A tyrosine in one loop of the target, a DUF4625 domain-containing protein from Hymenobacter, sits between the heavy and light chains of the starting antibody Fv. Structures and outcomes here are computed, not measured, with each change judged by its predicted interface.

Target: MKRRILLSMGLSGLLSVSCQKEEESKEVFLRVKNTSSYQFDSVYVATPGGTHHYGSLRAGQNSAYSAFTEAYSYAYVRVVVNGQRLVWQPIDYVDPTPLQSGNYTYEVNVTDLATSQLSISLAKP

Starting Fv: VH: EVQLLESGGGLVQPGGSLRLSCAASGFTFSSYAMSWVRQAPGKGLEWVSAINESGGRTYYADSVKGRFTISRDNSKNTLYLQMNSLRAEDTAVYYCAKLDYRNDYWGQGTLVTVSS VL: DIQMTQSPSSLSASVGDRVTITCRASQSIGFTLNWYQQKPGKAPKLLIYAADFLASGVPSRFSGSGSGTDFTLTISSLQPEDFATYYCQQLYLGYPITFGQGTKVEIK

Predicted complex (target, then binder):
Amino acid sequence: MKRRILLSMGLSGLLSVSCQKEEESKEVFLRVKNTSSYQFDSVYVATPGGTHHYGSLRAGQNSAYSAFTEAYSYAYVRVVVNGQRLVWQPIDYVDPTPLQSGNYTYEVNVTDLATSQLSISLAKP
Amino acid sequence: EVQLLESGGGLVQPGGSLRLSCAASGFTFSSYAMSWVRQAPGKGLEWVSAINESGGRTYYADSVKGRFTISRDNSKNTLYLQMNSLRAEDTAVYYCAKLDYRNDYWGQGTLVTVSS
Amino acid sequence: DIQMTQSPSSLSASVGDRVTITCRASQSIGFTLNWYQQKPGKAPKLLIYAADFLASGVPSRFSGSGSGTDFTLTISSLQPEDFATYYCQQLYLGYPITFGQGTKVEIK
């Protein structure tokens, strides 16, 4: 496990380490794959461990990876298609299992543009 | 069309037990998490319990832990809430809910009254 | 657990008024907030999801805004059918669902 350490320097000659002696870092690298036939003019992903704006994403393409400190097999996702906003909001009401450290791809599809419907799934390894 | 129909409410004495049922139709029941939400007379909404698609994971509000049990029978498209050791503060309308992030679906509710 | 505090607890307004209701979360929930309308003897009805998306069939006079900890429901021109109790609900991933205590909107 990796640790995240925040350093805070004091003028009194004491090194004031904002030492979040965090347990081992659990970095999760997330990217988005646009599995729809539409261009996403913007893509936004949020998890309890962070947020990222992936920008535009052509049909069929993968974004770059971004680091999150915590994520799940799905996330809050917003996209824009030709001026129309679409969202997938997580609805897991039970204690979900966080992803282990690693690289993951959310596959995001537009299941019905007329009704602003998205789907999200975690890519098979 | 999605329909949720609660049943099993009624008058019960403190310490008693009651089992609520929720019959679901109009959607693939086994594909969705389900929940119970209650509302005491003249009061706000309280999320009581939830169960995932398979029934393998459950959640309970602290106010009901150890007394209430949520379950589902996916072959019968039915959600259940077994309520034991009932207290006066459990008096409420109990709603069965399928929460879709774009549109949710609630039953009409069933009244549980806990009174000596 | 994440506590949701609504303000005000009740209000009176006239038809045509602009009405605002606020909801504050005890910690950041990003955009994962819904608004519900409930009329006496009825189940709640979803108005707004994901902070500012209008649910199907809901009139455009309803709108939501906010992110993080502070959220607002706005009714731009109150109609007679809008007097009801309104609830916010958070659905932050990994946390139990909680509701605000409600705001009763009464017509003067």

That tyrosine is target Y93, and it meets heavy-chain W47, A50 and L99 and light-chain L91 and I97. Numbering runs sequentially along each chain rather than following an antibody scheme. Each variant is compared with the reference, the best design so far.

## Variant 1

Heavy-chain L99P comes with light-chain D52L, F53L and Y92P. L99 touches target Y93, D52 forms salt bridges with target R78 and R85, F53 lies along target R78 and R85 to V87, and Y92 meets target P48. This variant is predicted to bind far less avidly, with no reliable pose. Lost charge pairing or proline-constrained loops could each be responsible.

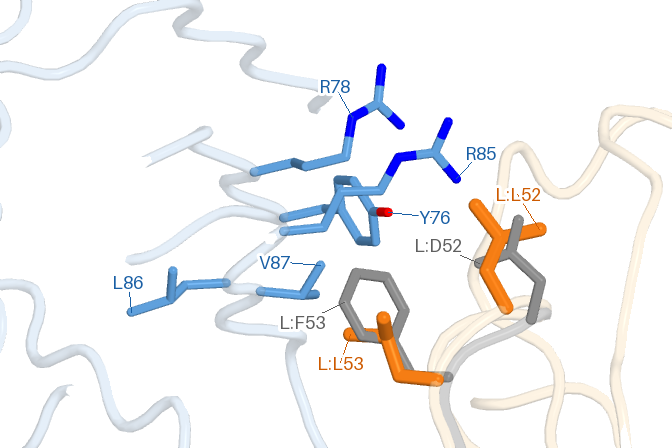
Light-chain F53L and D52L near target R78 and R85, with old side chains gray, new ones orange and target residues blue. Only one of the repeated predictions is pictured each time, with dashes for its possible hydrogen bonds; the text follows the consensus of the predictions, so the two can differ.

## Variant 2

Heavy-chain Y101K replaces a CDR-H3 tyrosine that rests on target V87, W88 and Q89 and hydrogen-bonds to the V87 and L118 backbone. There is reason to expect stronger binding, so this becomes the reference. Lysine keeps only the W88 contact, and heavy-chain L99 leaves target Y93. A flexible cation may suit the tryptophan ring, but the contacts alone don't explain the gain.

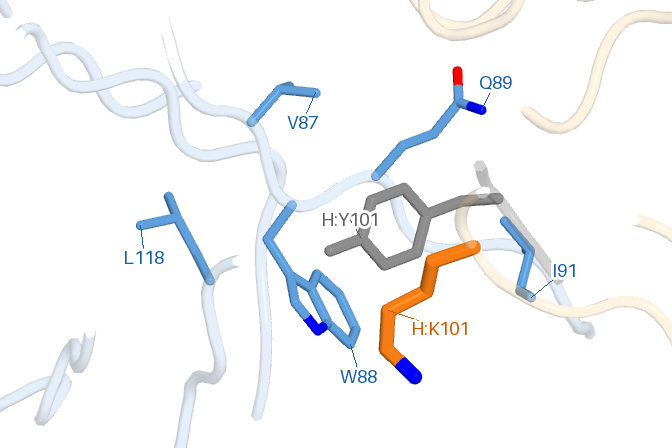
Heavy-chain Y101K beside target V87, W88 and Q89.

## Variant 3

Heavy-chain L99I joins light-chain F31Y, L91F and L93I. On the target, L99 now touches I91, F31 covers Y44, Y76 and R78, L91 meets Q89 and I91, and L93 contacts P48, Y72, Y74 and P90. Predicted binding deteriorates sharply. Much of the packing survives, though I93 loses target P90 and heavy-chain R57 loses its hydrogen bond to target D95. No single culprit stands out.

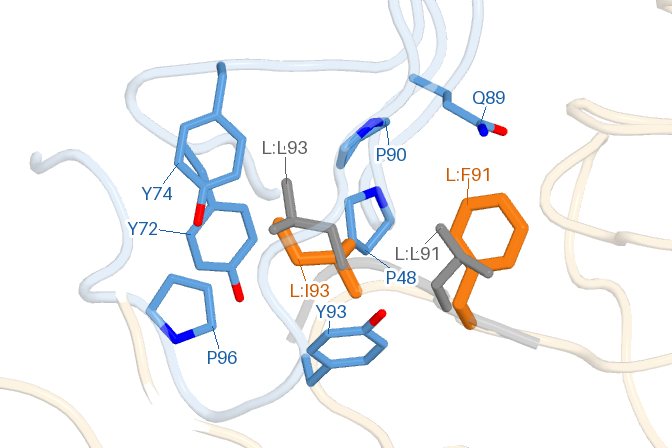
Light-chain L93I and L91F with target P48, Y72, Y74, Q89 and Y93.

## Variant 4

Light-chain I97W enlarges a CDR-L3 residue that only grazes target I91 in this reference. The change renders the binder less potent in the prediction. Tryptophan finds no stable contact, and heavy-chain W47 comes off target Y93, suggesting a poor fit where the chains meet.

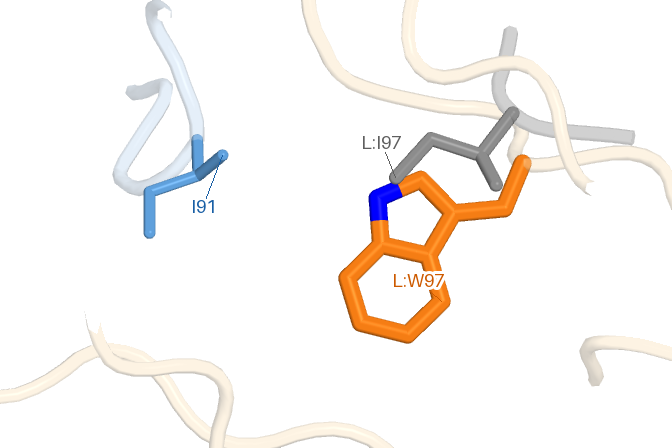
Light-chain I97W near target I91.

## Variant 5

Light-chain F31L alters the CDR-L1 ring lying against target Y44, Y76 and R78. This binder is expected to bind more avidly and takes over as the reference. Leucine keeps the tyrosines and gives up R78, while heavy-chain L99 returns to target Y93. A smaller aliphatic group may fit these rings more comfortably.

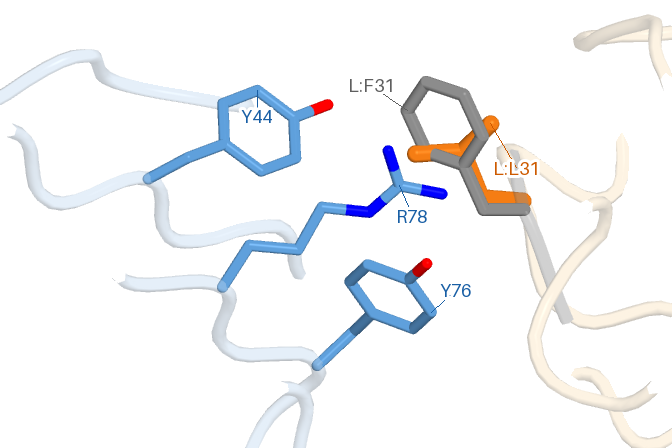
Light-chain F31L against target Y44, Y76 and R78.

## Variant 6

Heavy-chain S35D and N52S accompany light-chain Y49N and Y92L. The heavy-chain pair brush target Y93 and V94, respectively, while Y49 packs against target V87 and Y92 against target P48. Expect much weaker binding. No dependable pose emerges, perhaps because aromatic packing is removed or an acid is placed near target Y93.

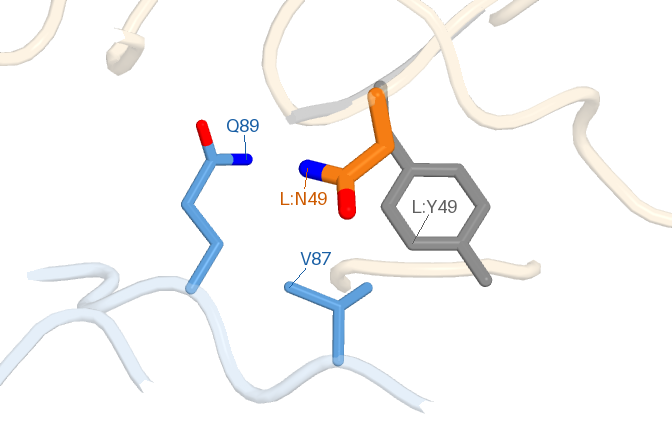
Light-chain Y49N near target V87 and Q89, with the variant laid onto the earlier pose.

## Variant 7

Light-chain I97W returns, now in a reference where I97 packs against target Y93. Modelled binding deteriorates. Tryptophan merely skims target I91, and heavy-chain W47, A50 and L99 all lose target Y93. A new salt bridge from heavy-chain R57 to target D95 apparently cannot make up for the disturbed pocket.

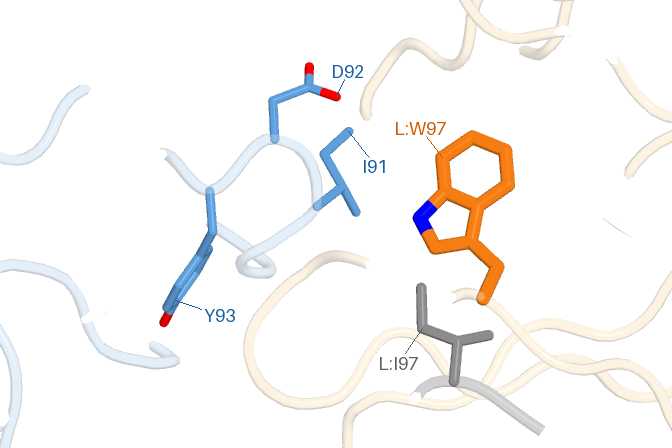
Light-chain I97W with target I91, D92 and Y93.

## Variant 8

Light-chain L91R puts a charge where leucine contacts target Q89. The prediction is a far less potent binder. Arginine hardly reaches target P90 and I91, and heavy-chain W47 and A50 lose target Y93. A long cation probably sits badly in this largely nonpolar spot.

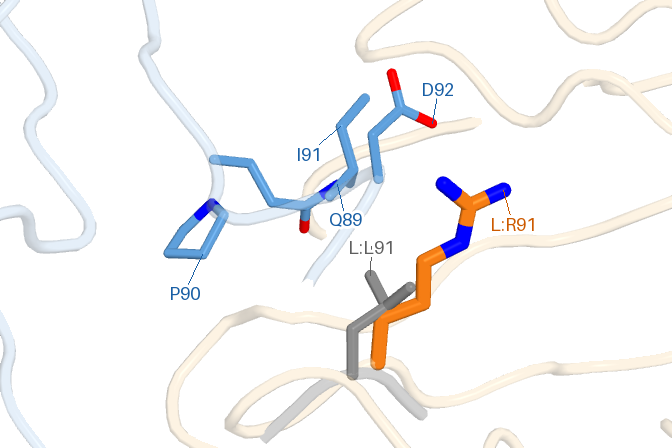
Light-chain L91R beside target Q89, P90 and I91.

## Variant 9

Heavy-chain K101Y and R102Q combine with light-chain L91R and Y92F. On the target, K101 touches W88 and bonds to the L118 backbone, R102 engages T115 and Q117, L91 meets Q89, and Y92 meets P48. The combination is predicted to bind less avidly. Y101 spreads over target V87 to Q89 and I91, Q102 bonds to the target S116 backbone, F92 keeps target P48, and R91 makes only glancing contact. K101Y undoes an earlier gain and L91R fares badly alone, so both are suspects.

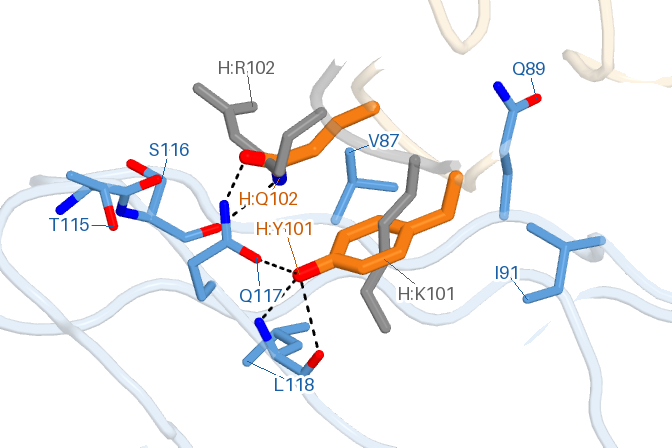
Heavy-chain K101Y and R102Q with target V87, Q89 and T115 to L118.

## Variant 10

Heavy-chain D100S removes a CDR-H3 acid that lightly touches target I91. Binding is expected to be neither stronger nor weaker, and the reference stays. Serine is just as marginal, so the charge seems to contribute little.

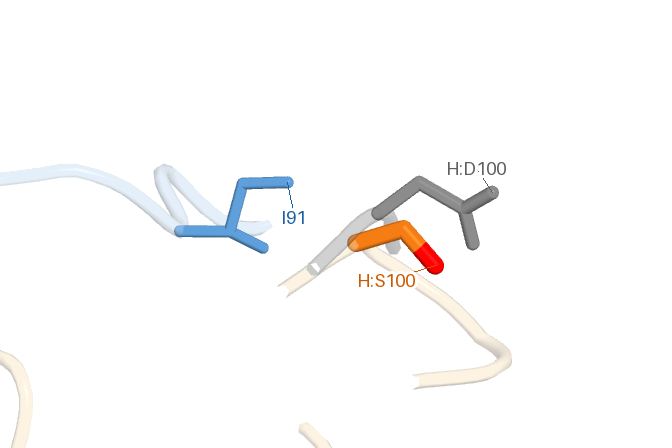
Heavy-chain D100S near target I91.

## Variant 11

Light-chain I97L swaps the isoleucine against target Y93 for its isomer. Computed binding falls steeply. Leucine holds no lasting contact, and heavy-chain W47, A50 and L99 lose target Y93, although heavy-chain Y59 and light-chain L93 pick it up. Alongside the tryptophan results, this suggests that shape matters here as well as size.

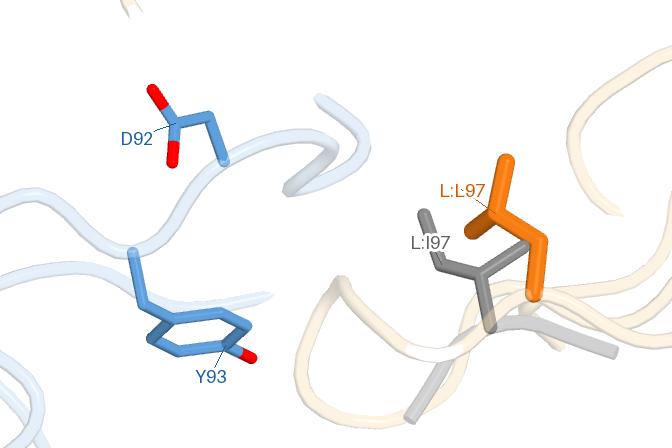
Light-chain I97L with target D92 and Y93.

## Variant 12

Heavy-chain R102N shortens a side chain that bonds to the target T115 backbone and leans on target Q117. Predicted potency is about the same, so the change is not kept. Asparagine scarcely reaches either, the pose shifts, and heavy-chain A50 and L99 leave target Y93. Evidently not every lost contact is costly.

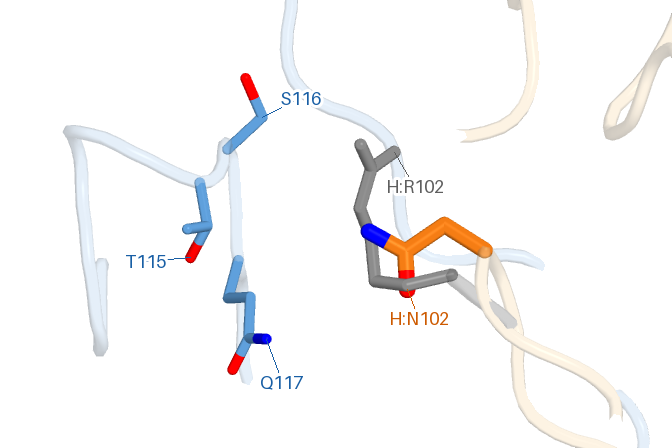
Heavy-chain R102N near target T115, S116 and Q117.

## Variant 13

Heavy-chain I51M and L99I come with light-chain N34Q and F53W. I51 grazes target V94, L99 contacts target Y93, N34 hydrogen-bonds to target Q89, and F53 covers target R78 and R85 to V87. This variant is predicted to bind much less avidly. No convincing pose forms. The larger light-chain residues may crowd the target's strands, but neither is tested alone.

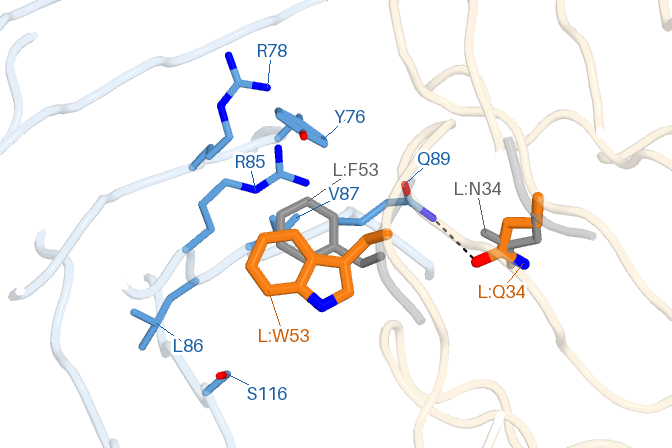
Light-chain F53W and N34Q with target R78, R85 to V87 and Q89.

## Variant 14

Heavy-chain N52S, now alone, trims a CDR-H2 residue in faint contact with target V94. We can expect about equal binding, leaving the reference in place. Serine packs against target Y93 without evident benefit, and is unlikely to explain variant 6 by itself.

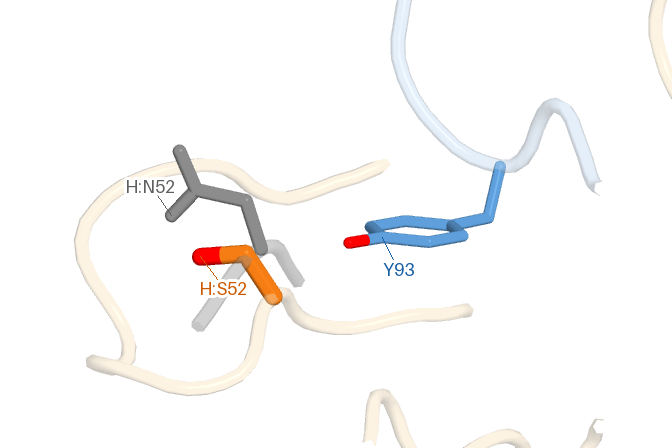
Heavy-chain N52S beside target Y93.

## Variant 15

Heavy-chain Y59R joins light-chain G30N, L93I and Y95S. Y59 skims target Y93 and V94, G30 has no regular partner, L93 contacts target P48, Y72, Y74 and P90, and Y95 brushes target K2 and R3. Predicted binding improves, and all four changes enter the reference.

R59 lies along target Y93 to D95 and forms a salt bridge with D95. N30 touches target A46 and bonds to the target T47 backbone. I93 keeps leucine's partners, and S95 has no consistent contact. The new polar interactions plausibly help, but the credit belongs to the set.

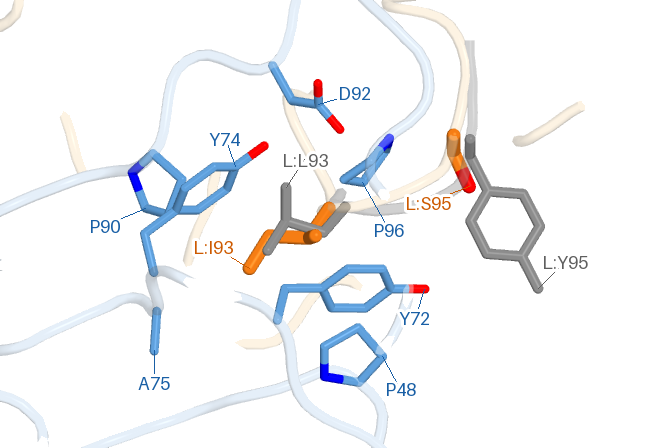
Light-chain L93I and Y95S with target P48, Y72, Y74 and P90.

## Variant 16

Light-chain L31H places a polar ring where leucine meets target Y44 and Y76. The change renders the binder less potent, as modelled. Histidine keeps both and hydrogen-bonds to Y44, but light-chain N30 loses target A46 and light-chain T32 loses target Y76. As with phenylalanine, a ring seems to fit less well than leucine.

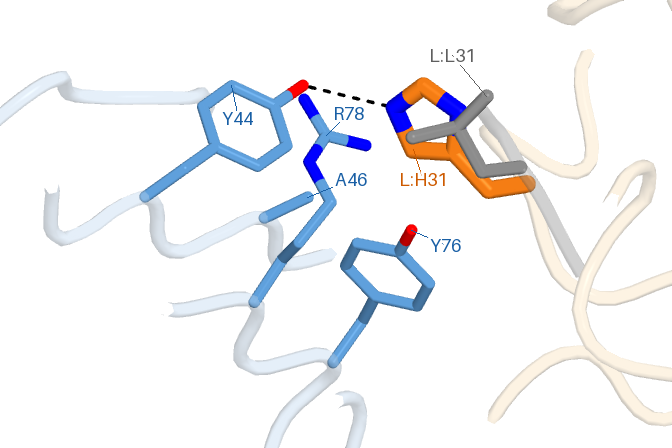
Light-chain L31H with target Y44, A46 and Y76.

## Variant 17

Heavy-chain R102K keeps the charge of a residue that contacts target T115 and Q117. It is expected to bind about as avidly as the reference and is not adopted. Lysine bonds to the backbone of target T115 and S116. Given the similar result with asparagine, this position appears tolerant.

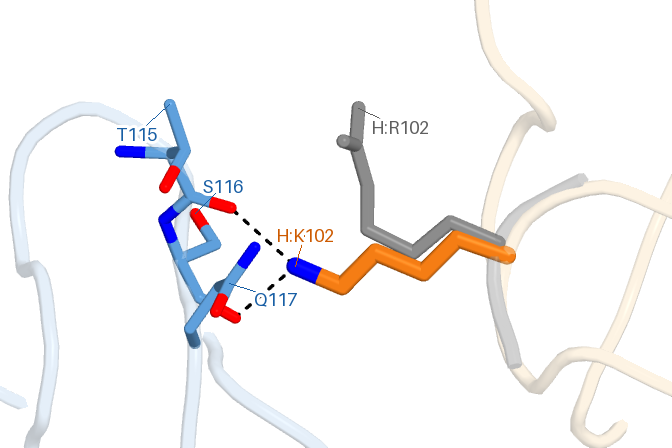
Heavy-chain R102K near target T115, S116 and Q117.

## What the predictions favor

The best design is variant 15, carrying heavy-chain Y59R and Y101K and light-chain G30N, F31L, L93I and Y95S. It has a confidently modelled interface and is predicted to bind far better than the start.

Final Fv: VH: EVQLLESGGGLVQPGGSLRLSCAASGFTFSSYAMSWVRQAPGKGLEWVSAINESGGRTRYADSVKGRFTISRDNSKNTLYLQMNSLRAEDTAVYYCAKLDKRNDYWGQGTLVTVSS VL: DIQMTQSPSSLSASVGDRVTITCRASQSINLTLNWYQQKPGKAPKLLIYAADFLASGVPSRFSGSGSGTDFTLTISSLQPEDFATYYCQQLYIGSPITFGQGTKVEIK

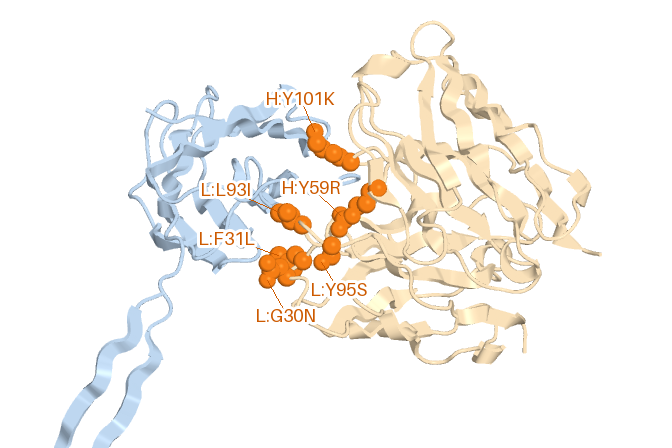
The final complex, with target pale blue, binder pale orange and side chains that differ from the start as orange spheres.

Around target Y93, the predictions favor a compact, mostly nonpolar pocket: heavy-chain A33, S35, A50 and L99, plus isoleucine specifically at light-chain 97. Nearby, heavy-chain R57 and R59 engage target V94 and D95.

Along the target's strands, they favor leucine at light-chain 31 against Y44 and Y76, and lysine over tyrosine at heavy-chain 101 against W88. The best design also retains light-chain D52 opposite target R78 and R85, aromatic Y49 and F53 over target V87, and N34 bonded to target Q89, although these were only changed in groups. Light-chain 93 stays aliphatic against target P48, Y72, Y74 and P90.

Heavy-chain 52, 100 and 102 tolerate the single changes tried. Avoid tryptophan or leucine at light-chain 97, arginine at light-chain 91 and a ring at light-chain 31, and don't assume that an extra contact means stronger predicted binding.